Interviewer: What is the target?

Designer: It is PilT, a twitching motility protein from Methylosinus, or possibly one domain of it.

Interviewer: And the site?

Designer: A patch of helices and loops, with hydrophobic side chains bordered by polar and charged ones. The structures and every change in binding discussed here come from prediction, not measurement.

Interviewer: The target sequence is MYLLDTNVVSELRRAKPHGAVLSWLQSVPDSSLRLSALTLGEIQAGVEKLRSRNREKAEEIENWADQIEQTFAVVPVDARIFRLHARWMHARPDHCYEDALIAATAKIHDLVVVTRNAKDFACYDIALLDPFTFSGGK

The starting design, a 74-residue minibinder, is SDEEARLAQEVADTIAEIRGFVDGRPQPAAFQIVLNYLRDVLESLLRAGDPELYERLVRLRDDLEELKAEVASQ

Co-folded model of the target and the binder:
């Protein structure tokens, strides 16, 4: 079971998604994929920032985010996740907030974090996969 | 212009070609999301009356040709 971080999800909104990511997505069942609730919140925050500059583009991204949310299972953030998150955030800089929350979600639900930035997750006790280096074995 | 209309049709045809290429196998939901997004981008470009429409269509066509090549190599 896999938890996609935001940068992997964002590949699905590119005109030219990375070929290794597409190959990896074809190699696993859709039912094995999960989104963090944080990821949808981050996307919506970006939509709101863009809305004042380009309403049409913001609505396009919002419609895409709706499709993403309807397509993949979203893992909610509950007290177990927030308490683990707080434990891991102790003595860490604030910019780690999002990654630590994704990591805590993955730890509580026994998920592999799928990310391009494996180094950012190395300090958490979780399994990692970088789909941008996937070779497919085909 | 006629060139813009022809290029827009080429983009639409390429999207349809990519979708048809994978119809004979289980299609991952992520791939459907990508193709649906690309179609929405094309439609938005055509509606917006963008003064740089031709250049944006050229970029989209080039990206789609790379996607087609990637899909075909699988």
């Amino acid at each position: 079971m896999y938890l996609l971080d935001t940068n992997v999800v964002s590949e699905l909104r590119r005109a030219k998604p990375h070929g290794a990511v597409l190959s990896w997505l074809q190699s696993v069942p859709d039912s094995s994929l999960r989104l963090s609730a944080l990821t949808l919140g981050e996307i919506q925050a970006g939509v709101e920032k863009l809305r004042s500059r380009n309403r049409e583009k913001a609505e396009e991204i919002e419609n895409w985010a709706d499709q993403i949310e309807q397509t993949f299972a979203v893992v909610p953030v509950d007290a177990r996740i927030f308490r683990l998150h707080a434990r891991w955030m102790h003595a860490r800089p604030d910019h780690c907030y999002e990654d630590a929350l994704i990591a805590a979600t993955a730890k509580i639900h026994d998920l592999v974090v799928v990310t391009r930035n494996a180094k950012d997750f190395a300090c958490y006790d979780i399994a990692l996969l970088d789909p941008f280096t996937f070779s497919g074995g085909k | 212009s006629d060139e813009e209309a022809r290029l827009a049709q080429e983009v639409a045809d390429t999207i349809a070609e990519i979708r048809g290429f994978v119809d004979g196998r289980p299609q991952p939901a992520a791939f459907q999301i990508v193709l649906n997004y690309l179609r929405d981008v094309l439609e938005s470009l055509l509606r917006a009356g963008d003064p740089e429409l031709y250049e944006r269509l050229v970029r989209l066509r080039d990206d789609l040709e790379e996607l087609k090549a990637e899909v075909a190599s699988q």

How do they meet?

Designer: Mostly through the binder's second helix. Its Ala30, Phe31, Ile33 and Val34 cover the target's Leu12, Pro17, Leu22, Leu25, Ile68, Thr71 and Phe72. Further along, Tyr37 and Leu38 meet the target's Arg13 to Ala15 loop, while Glu66, on the third helix, forms a salt bridge with target Lys16.

Interviewer: Each trial builds on the running best, for now the starting design. What does Val34Ile/Tyr37Glu do?

Designer: The predicted effect is negative. Val34 rests on the target's Leu12 and Pro17, while Tyr37 lies against Arg13, Glu60 and Trp64 and hydrogen-bonds to Lys57 and Glu60. The variant cannot be placed reliably. Losing the ring and bringing an acid near target Glu60 may hurt, but so may the bulkier isoleucine.

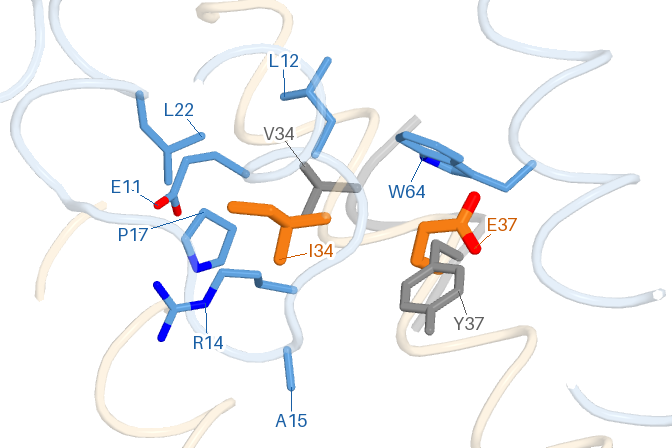
Val34Ile/Tyr37Glu laid onto the earlier pose, with old side chains gray, new ones orange and target residues, including Leu12, Pro17 and Trp64, blue. Each close-up shows one of several predicted models, with close polar atoms joined by dashes; the discussion ignores those that don't recur across predictions.

Interviewer: And Leu38Phe/Val41Leu?

Designer: Its predicted effect is negative too. Leu38 sits against target Ala15, and Val41 just grazes target Glu60. Both grow, so crowding is plausible, though the variant's placement is too uncertain to show it.

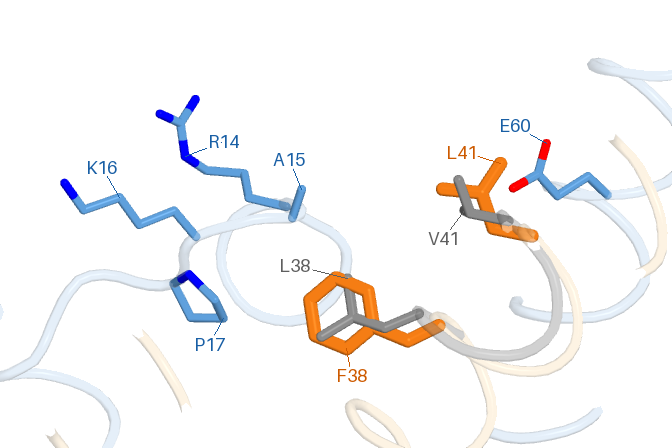
Leu38Phe/Val41Leu with target Arg14, Ala15, Lys16, Pro17 and Glu60.

Interviewer: What about Ala30Pro/Leu67Ile?

Designer: That pair has a negative predicted effect, with no dependable pose. Ala30 nestles against the target's Leu12 and Leu25, whereas Leu67 only skims Ala15, Pro17 and Leu22. Proline could distort the start of the helix, and isoleucine is less suited to helices than leucine, so either could contribute.

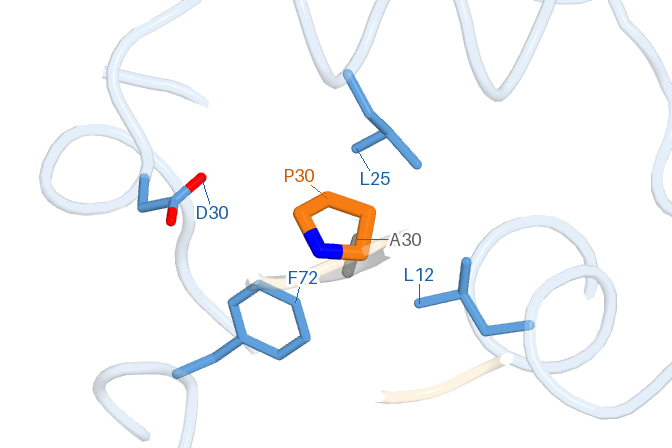
Ala30Pro with target Leu12, Leu25, Asp30 and Phe72.

Interviewer: How does Leu67Asp/Glu70Asp fare?

Designer: The predicted effect is negative. Both positions lie at the fringe, Glu70 brushing the target's Gly19 and Ser23, and the variant's position is unresolved. Aspartate is a poor helix former, and at 67 it brings charge near hydrophobic surface, which may explain the result.

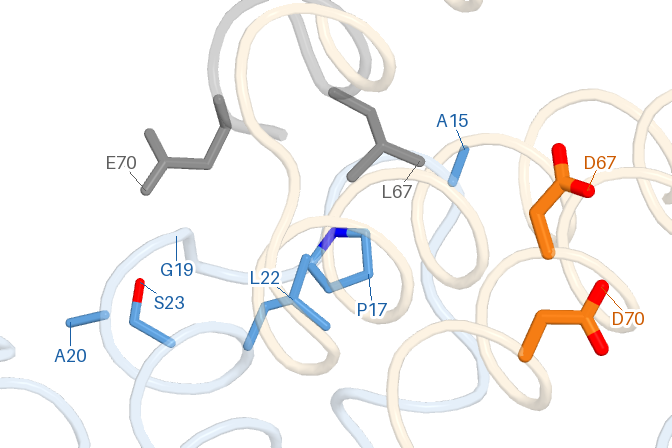
Leu67Asp/Glu70Asp laid onto the earlier pose, near target Pro17, Gly19, Leu22 and Ser23.

Interviewer: What happens with Phe21Lys/Asp23Asn?

Designer: Here the predicted effect is positive, and this becomes the running best. Neither position holds a steady target contact before or after. Elsewhere, binder Arg47 gains a salt bridge to target Glu60, and Gln74 now leans on target Gln26. Tyr37 picks up target Arg14 but loses Lys57 and Trp64, and Asp63 leaves target Ala15. The benefit seems indirect and cannot be assigned to either mutation.

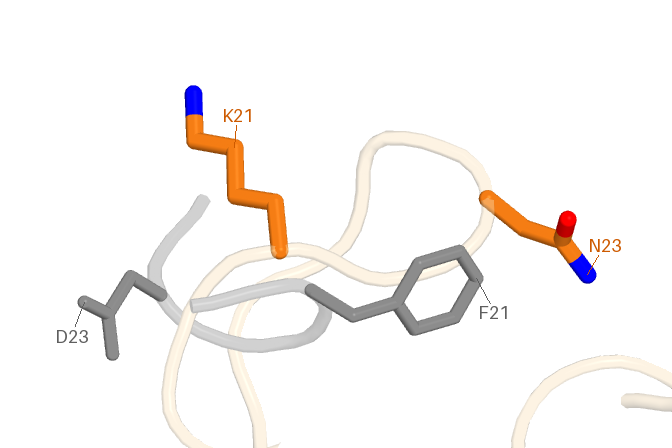
Phe21Lys/Asp23Asn with the old binder laid onto the new pose and no target residue close enough to draw.

Interviewer: With those carried forward, what does Gln27Pro do?

Designer: It has a negative predicted effect. Gln27, in the loop before the second helix, has only slight contact with target Gln26, and the variant finds no reliable pose. A proline between the binder's Pro26 and Pro28 may stiffen the loop too much.

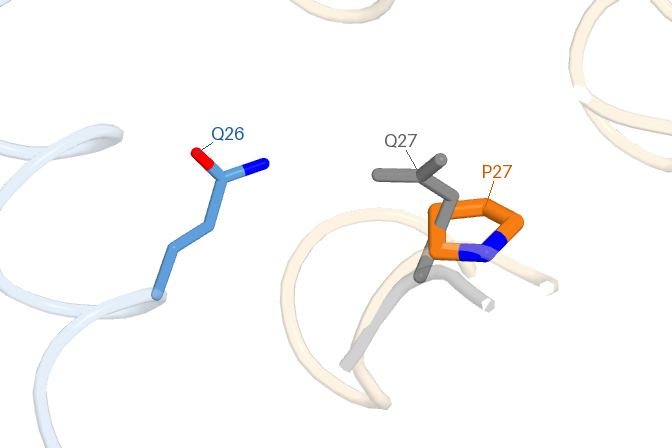
Gln27Pro beside target Gln26.

Interviewer: And Ala30Ile?

Designer: The predicted effect is strongly negative. Alanine's methyl group fits against the target's Leu12 and Leu25, and with isoleucine no convincing arrangement emerges. The spot is hydrophobic, but probably too tight for a larger, branched side chain.

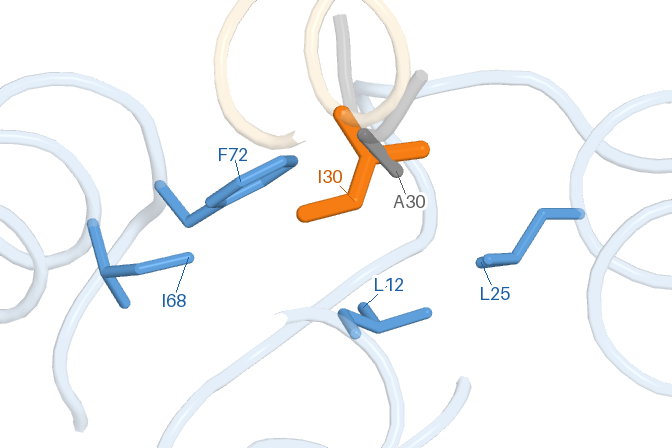
Ala30Ile among target Leu12, Leu25, Ile68 and Phe72.

Interviewer: What about Glu52Asp?

Designer: Negative, in predicted effect, and the pose becomes uncertain. Glu52, in the third helix, has no lasting contact with the target, so the contacts offer no explanation.

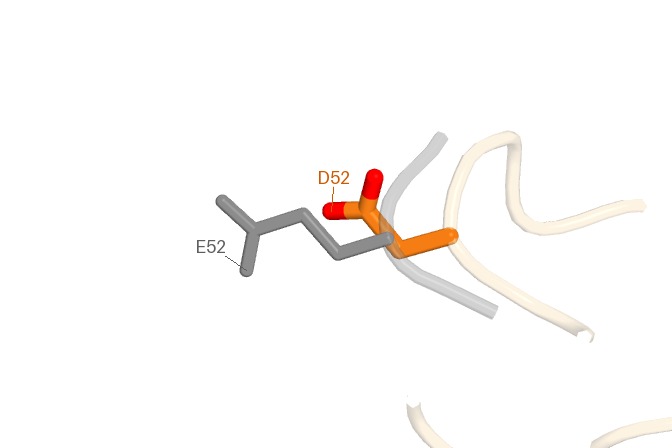
Glu52Asp, with no target residue close enough to draw.

Interviewer: How does Leu38Phe do on its own?

Designer: Its predicted effect is large and negative. Leucine rests on target Ala15, while the phenylalanine variant cannot be positioned with confidence. I infer that a bulky ring fits poorly against this target loop.

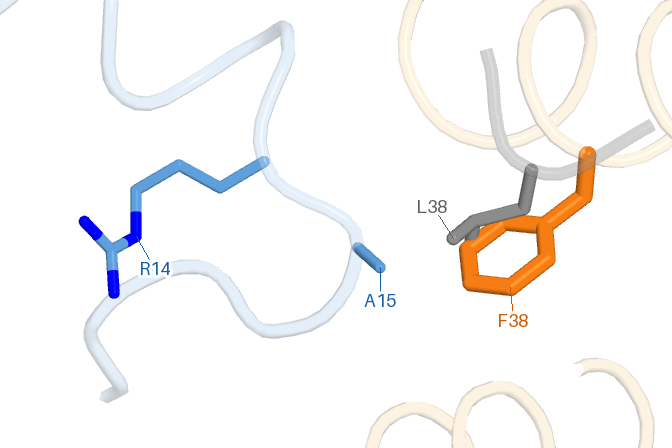
Leu38Phe beside target Arg14 and Ala15.

Interviewer: And Leu67Lys?

Designer: That also has a strongly negative predicted effect. In the running best, Leu67 lies against target Leu22, and with lysine the pose is unresolved. Charge may suit that neighbor poorly, or leucine may support the binder's own fold. The earlier pairs containing isoleucine or aspartate here also fall short.

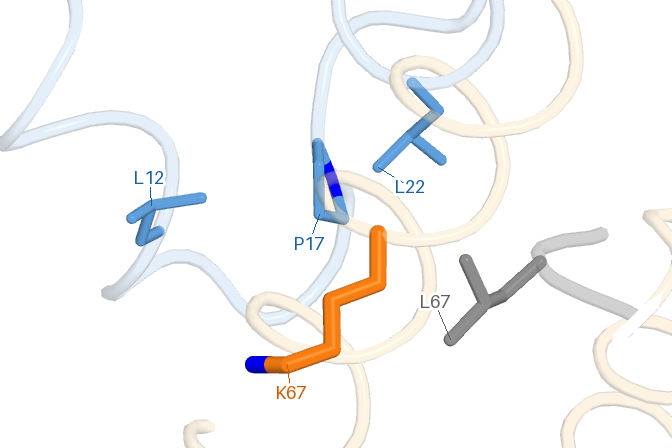
Leu67Lys laid onto the earlier pose, near target Leu12, Pro17 and Leu22.

Interviewer: What comes of Tyr37His/Ser44Glu?

Designer: A negative predicted effect, without a trustworthy pose. Tyr37 lies along the target's Arg13 and Arg14, and Ser44 hardly reaches target Glu60. Histidine offers those arginines a smaller ring, while glutamate could repel Glu60. This trial cannot separate the two.

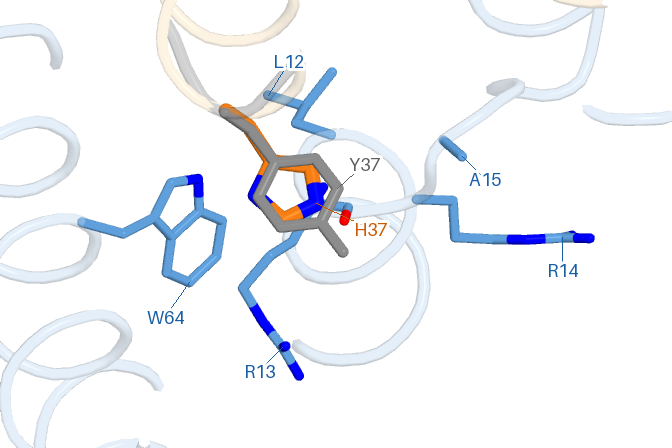
Tyr37His with target Leu12, Arg13, Arg14, Ala15 and Trp64.

Interviewer: And Phe31Ile?

Designer: The predicted effect is negative, by a wide margin. Phe31 spreads across the target's Leu22 and Gln26, and the isoleucine variant has no clear placement. A shorter, branched side chain probably cannot replace the flat ring.

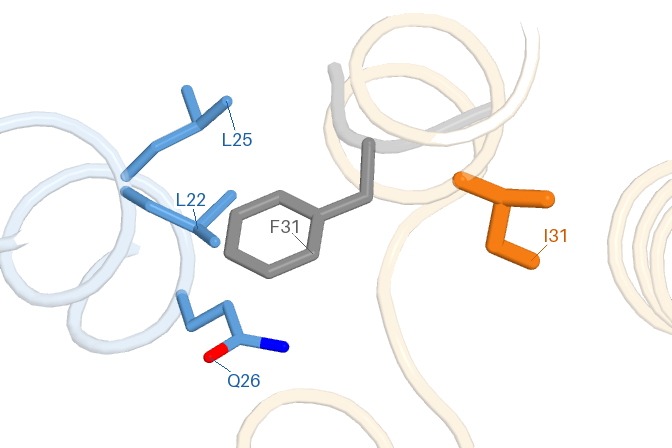
Phe31Ile with target Leu22, Leu25 and Gln26.

Interviewer: What does Asp13Glu/Ser44Glu do?

Designer: Its predicted effect is negative, and the pose is in doubt. Asp13 has no steady partner on the target in the running best, and Ser44 sits at the edge of target Glu60. Both pairs containing Ser44Glu fall behind, which fits repulsion between acids, but neither isolates it.

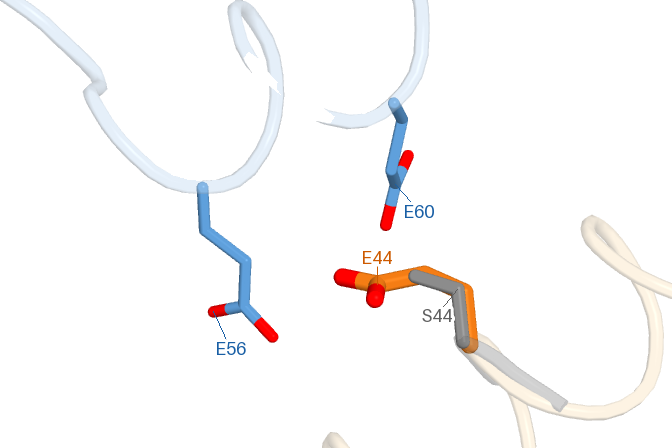
Ser44Glu near target Glu56 and Glu60.

Interviewer: What about Ile33Val?

Designer: Trimming that side chain has a negative predicted effect. Ile33 reaches the target's Leu12, Ile68, Thr71 and Phe72, whereas the valine variant has no dependable pose. One carbon fewer may leave this hydrophobic patch underfilled.

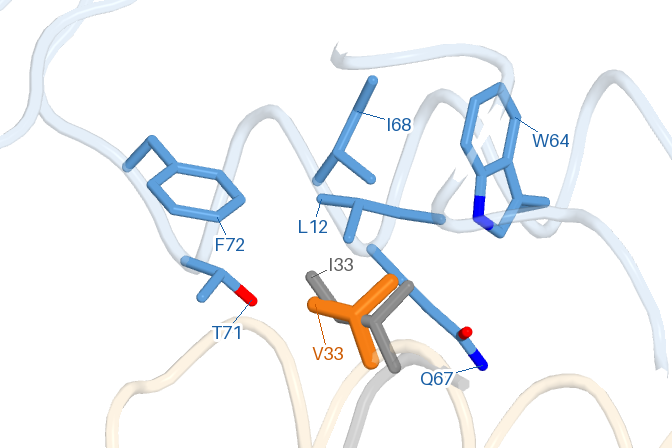
Ile33Val among target Leu12, Ile68, Thr71 and Phe72.

Interviewer: And Ser73Asp?

Designer: The predicted effect is strongly negative. Ser73, near the binder's C-terminus, makes no steady target contact, and the variant cannot be placed reliably. The contacts do not account for so large a change.

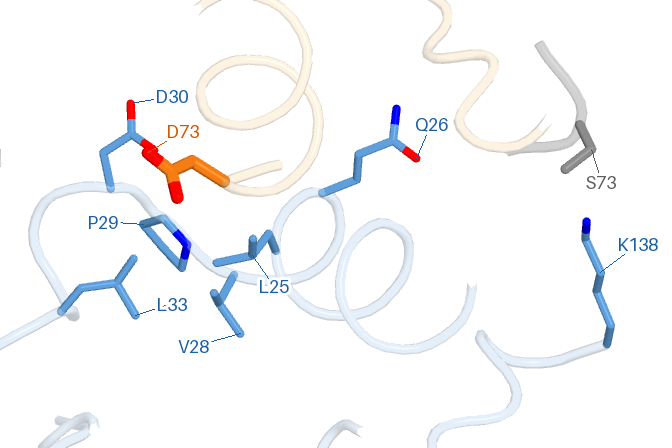
Ser73Asp laid onto the earlier pose, near target Leu25, Gln26, Asp30 and Lys138.

Interviewer: What happens with Leu38Asn?

Designer: The predicted effect is strongly positive, making this the running best. Asparagine still lies against target Ala15 and adds a hydrogen bond to its backbone, which neither leucine's nor phenylalanine's side chain can make. The pose also shifts. Target Lys16 leaves the binder's Asp63 and Glu66 for Glu10 and Asp13 on the first helix, forming a salt bridge with Asp13, and binder Glu70 leaves target Gly19. The gain probably reflects both the new bond and this reseating.

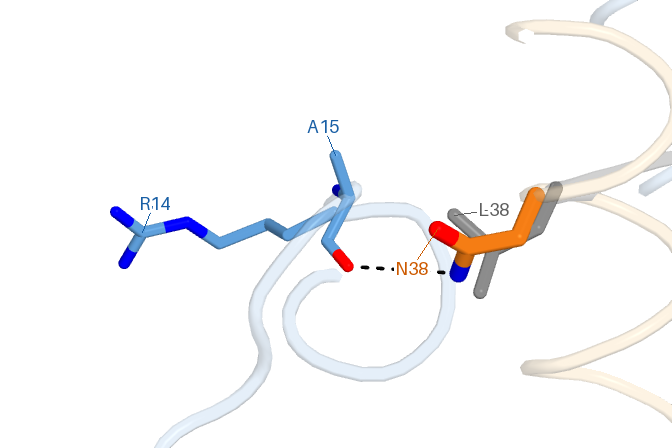
Leu38Asn beside target Arg14 and Ala15.

Interviewer: Building on that, what does Asp13Gln/Thr14Tyr do?

Designer: It has a large negative predicted effect. Asp13 pairs with target Lys16, and Thr14 hydrogen-bonds to the backbone of target Ala15, but neither replacement keeps a steady contact. The binder moves: Glu10 loses target Lys16, and Lys21 loses target Leu22 and Ser23, while Gln27 settles against the target's Gln26, Val28 and Pro29. Lost charge, added bulk or both may dislodge the first helix.

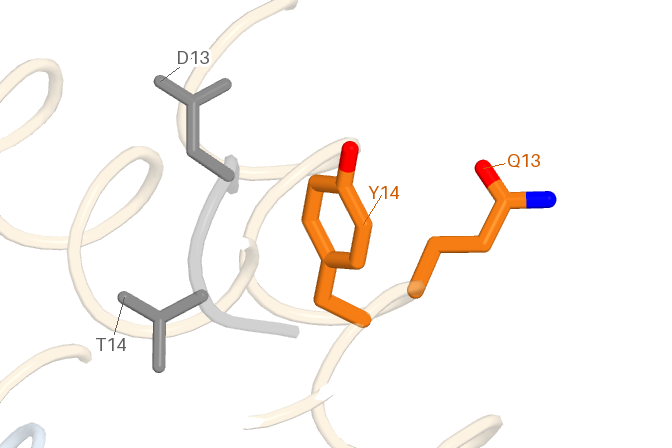
Asp13Gln/Thr14Tyr with the old binder laid onto the new pose and no target residue close enough to draw.

Interviewer: Which design is best overall?

Designer: The one carrying Phe21Lys/Asp23Asn/Leu38Asn. Its interface is confidently modelled, and its predicted binding is far better than the starting design's. Its sequence is SDEEARLAQEVADTIAEIRGKVNGRPQPAAFQIVLNYNRDVLESLLRAGDPELYERLVRLRDDLEELKAEVASQ

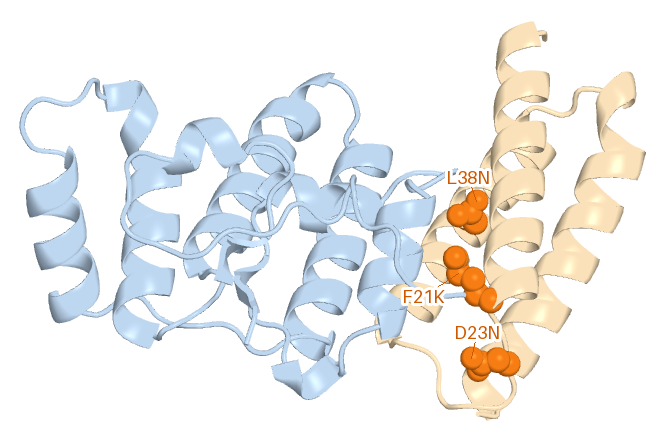
The final complex, with the target pale blue, the binder pale orange and the side chains of Phe21Lys/Asp23Asn/Leu38Asn as orange spheres.

Interviewer: So what does this target want from a binder?

Designer: The predictions favor a closely fitted hydrophobic face on the second helix: small Ala30 against target Leu12 and Leu25, aromatic Phe31 over Leu22, and Ile33 against Ile68 and Phe72. Val34 and Tyr37 extend that face toward the target's Pro17 and arginines, though neither is tested alone. Around it, the binder's Ala29 backbone hydrogen-bonds to target Asp30, and Asn36 to target Gln67.

At the target's Ala15 and Lys16, they favor compact polar partners: Asn38 and Thr14 for the backbone, and acidic Asp13 for the lysine. Binder Lys21 also meets target Leu22, Ser23 and Gln26 in the final pose.

They disfavor bulk at binder positions 30 and 38, smaller side chains at 31 and 33, proline at 27, charge at 67, and aspartate at 52 or 73. More tentatively, they argue against placing an acid beside the target's Glu60.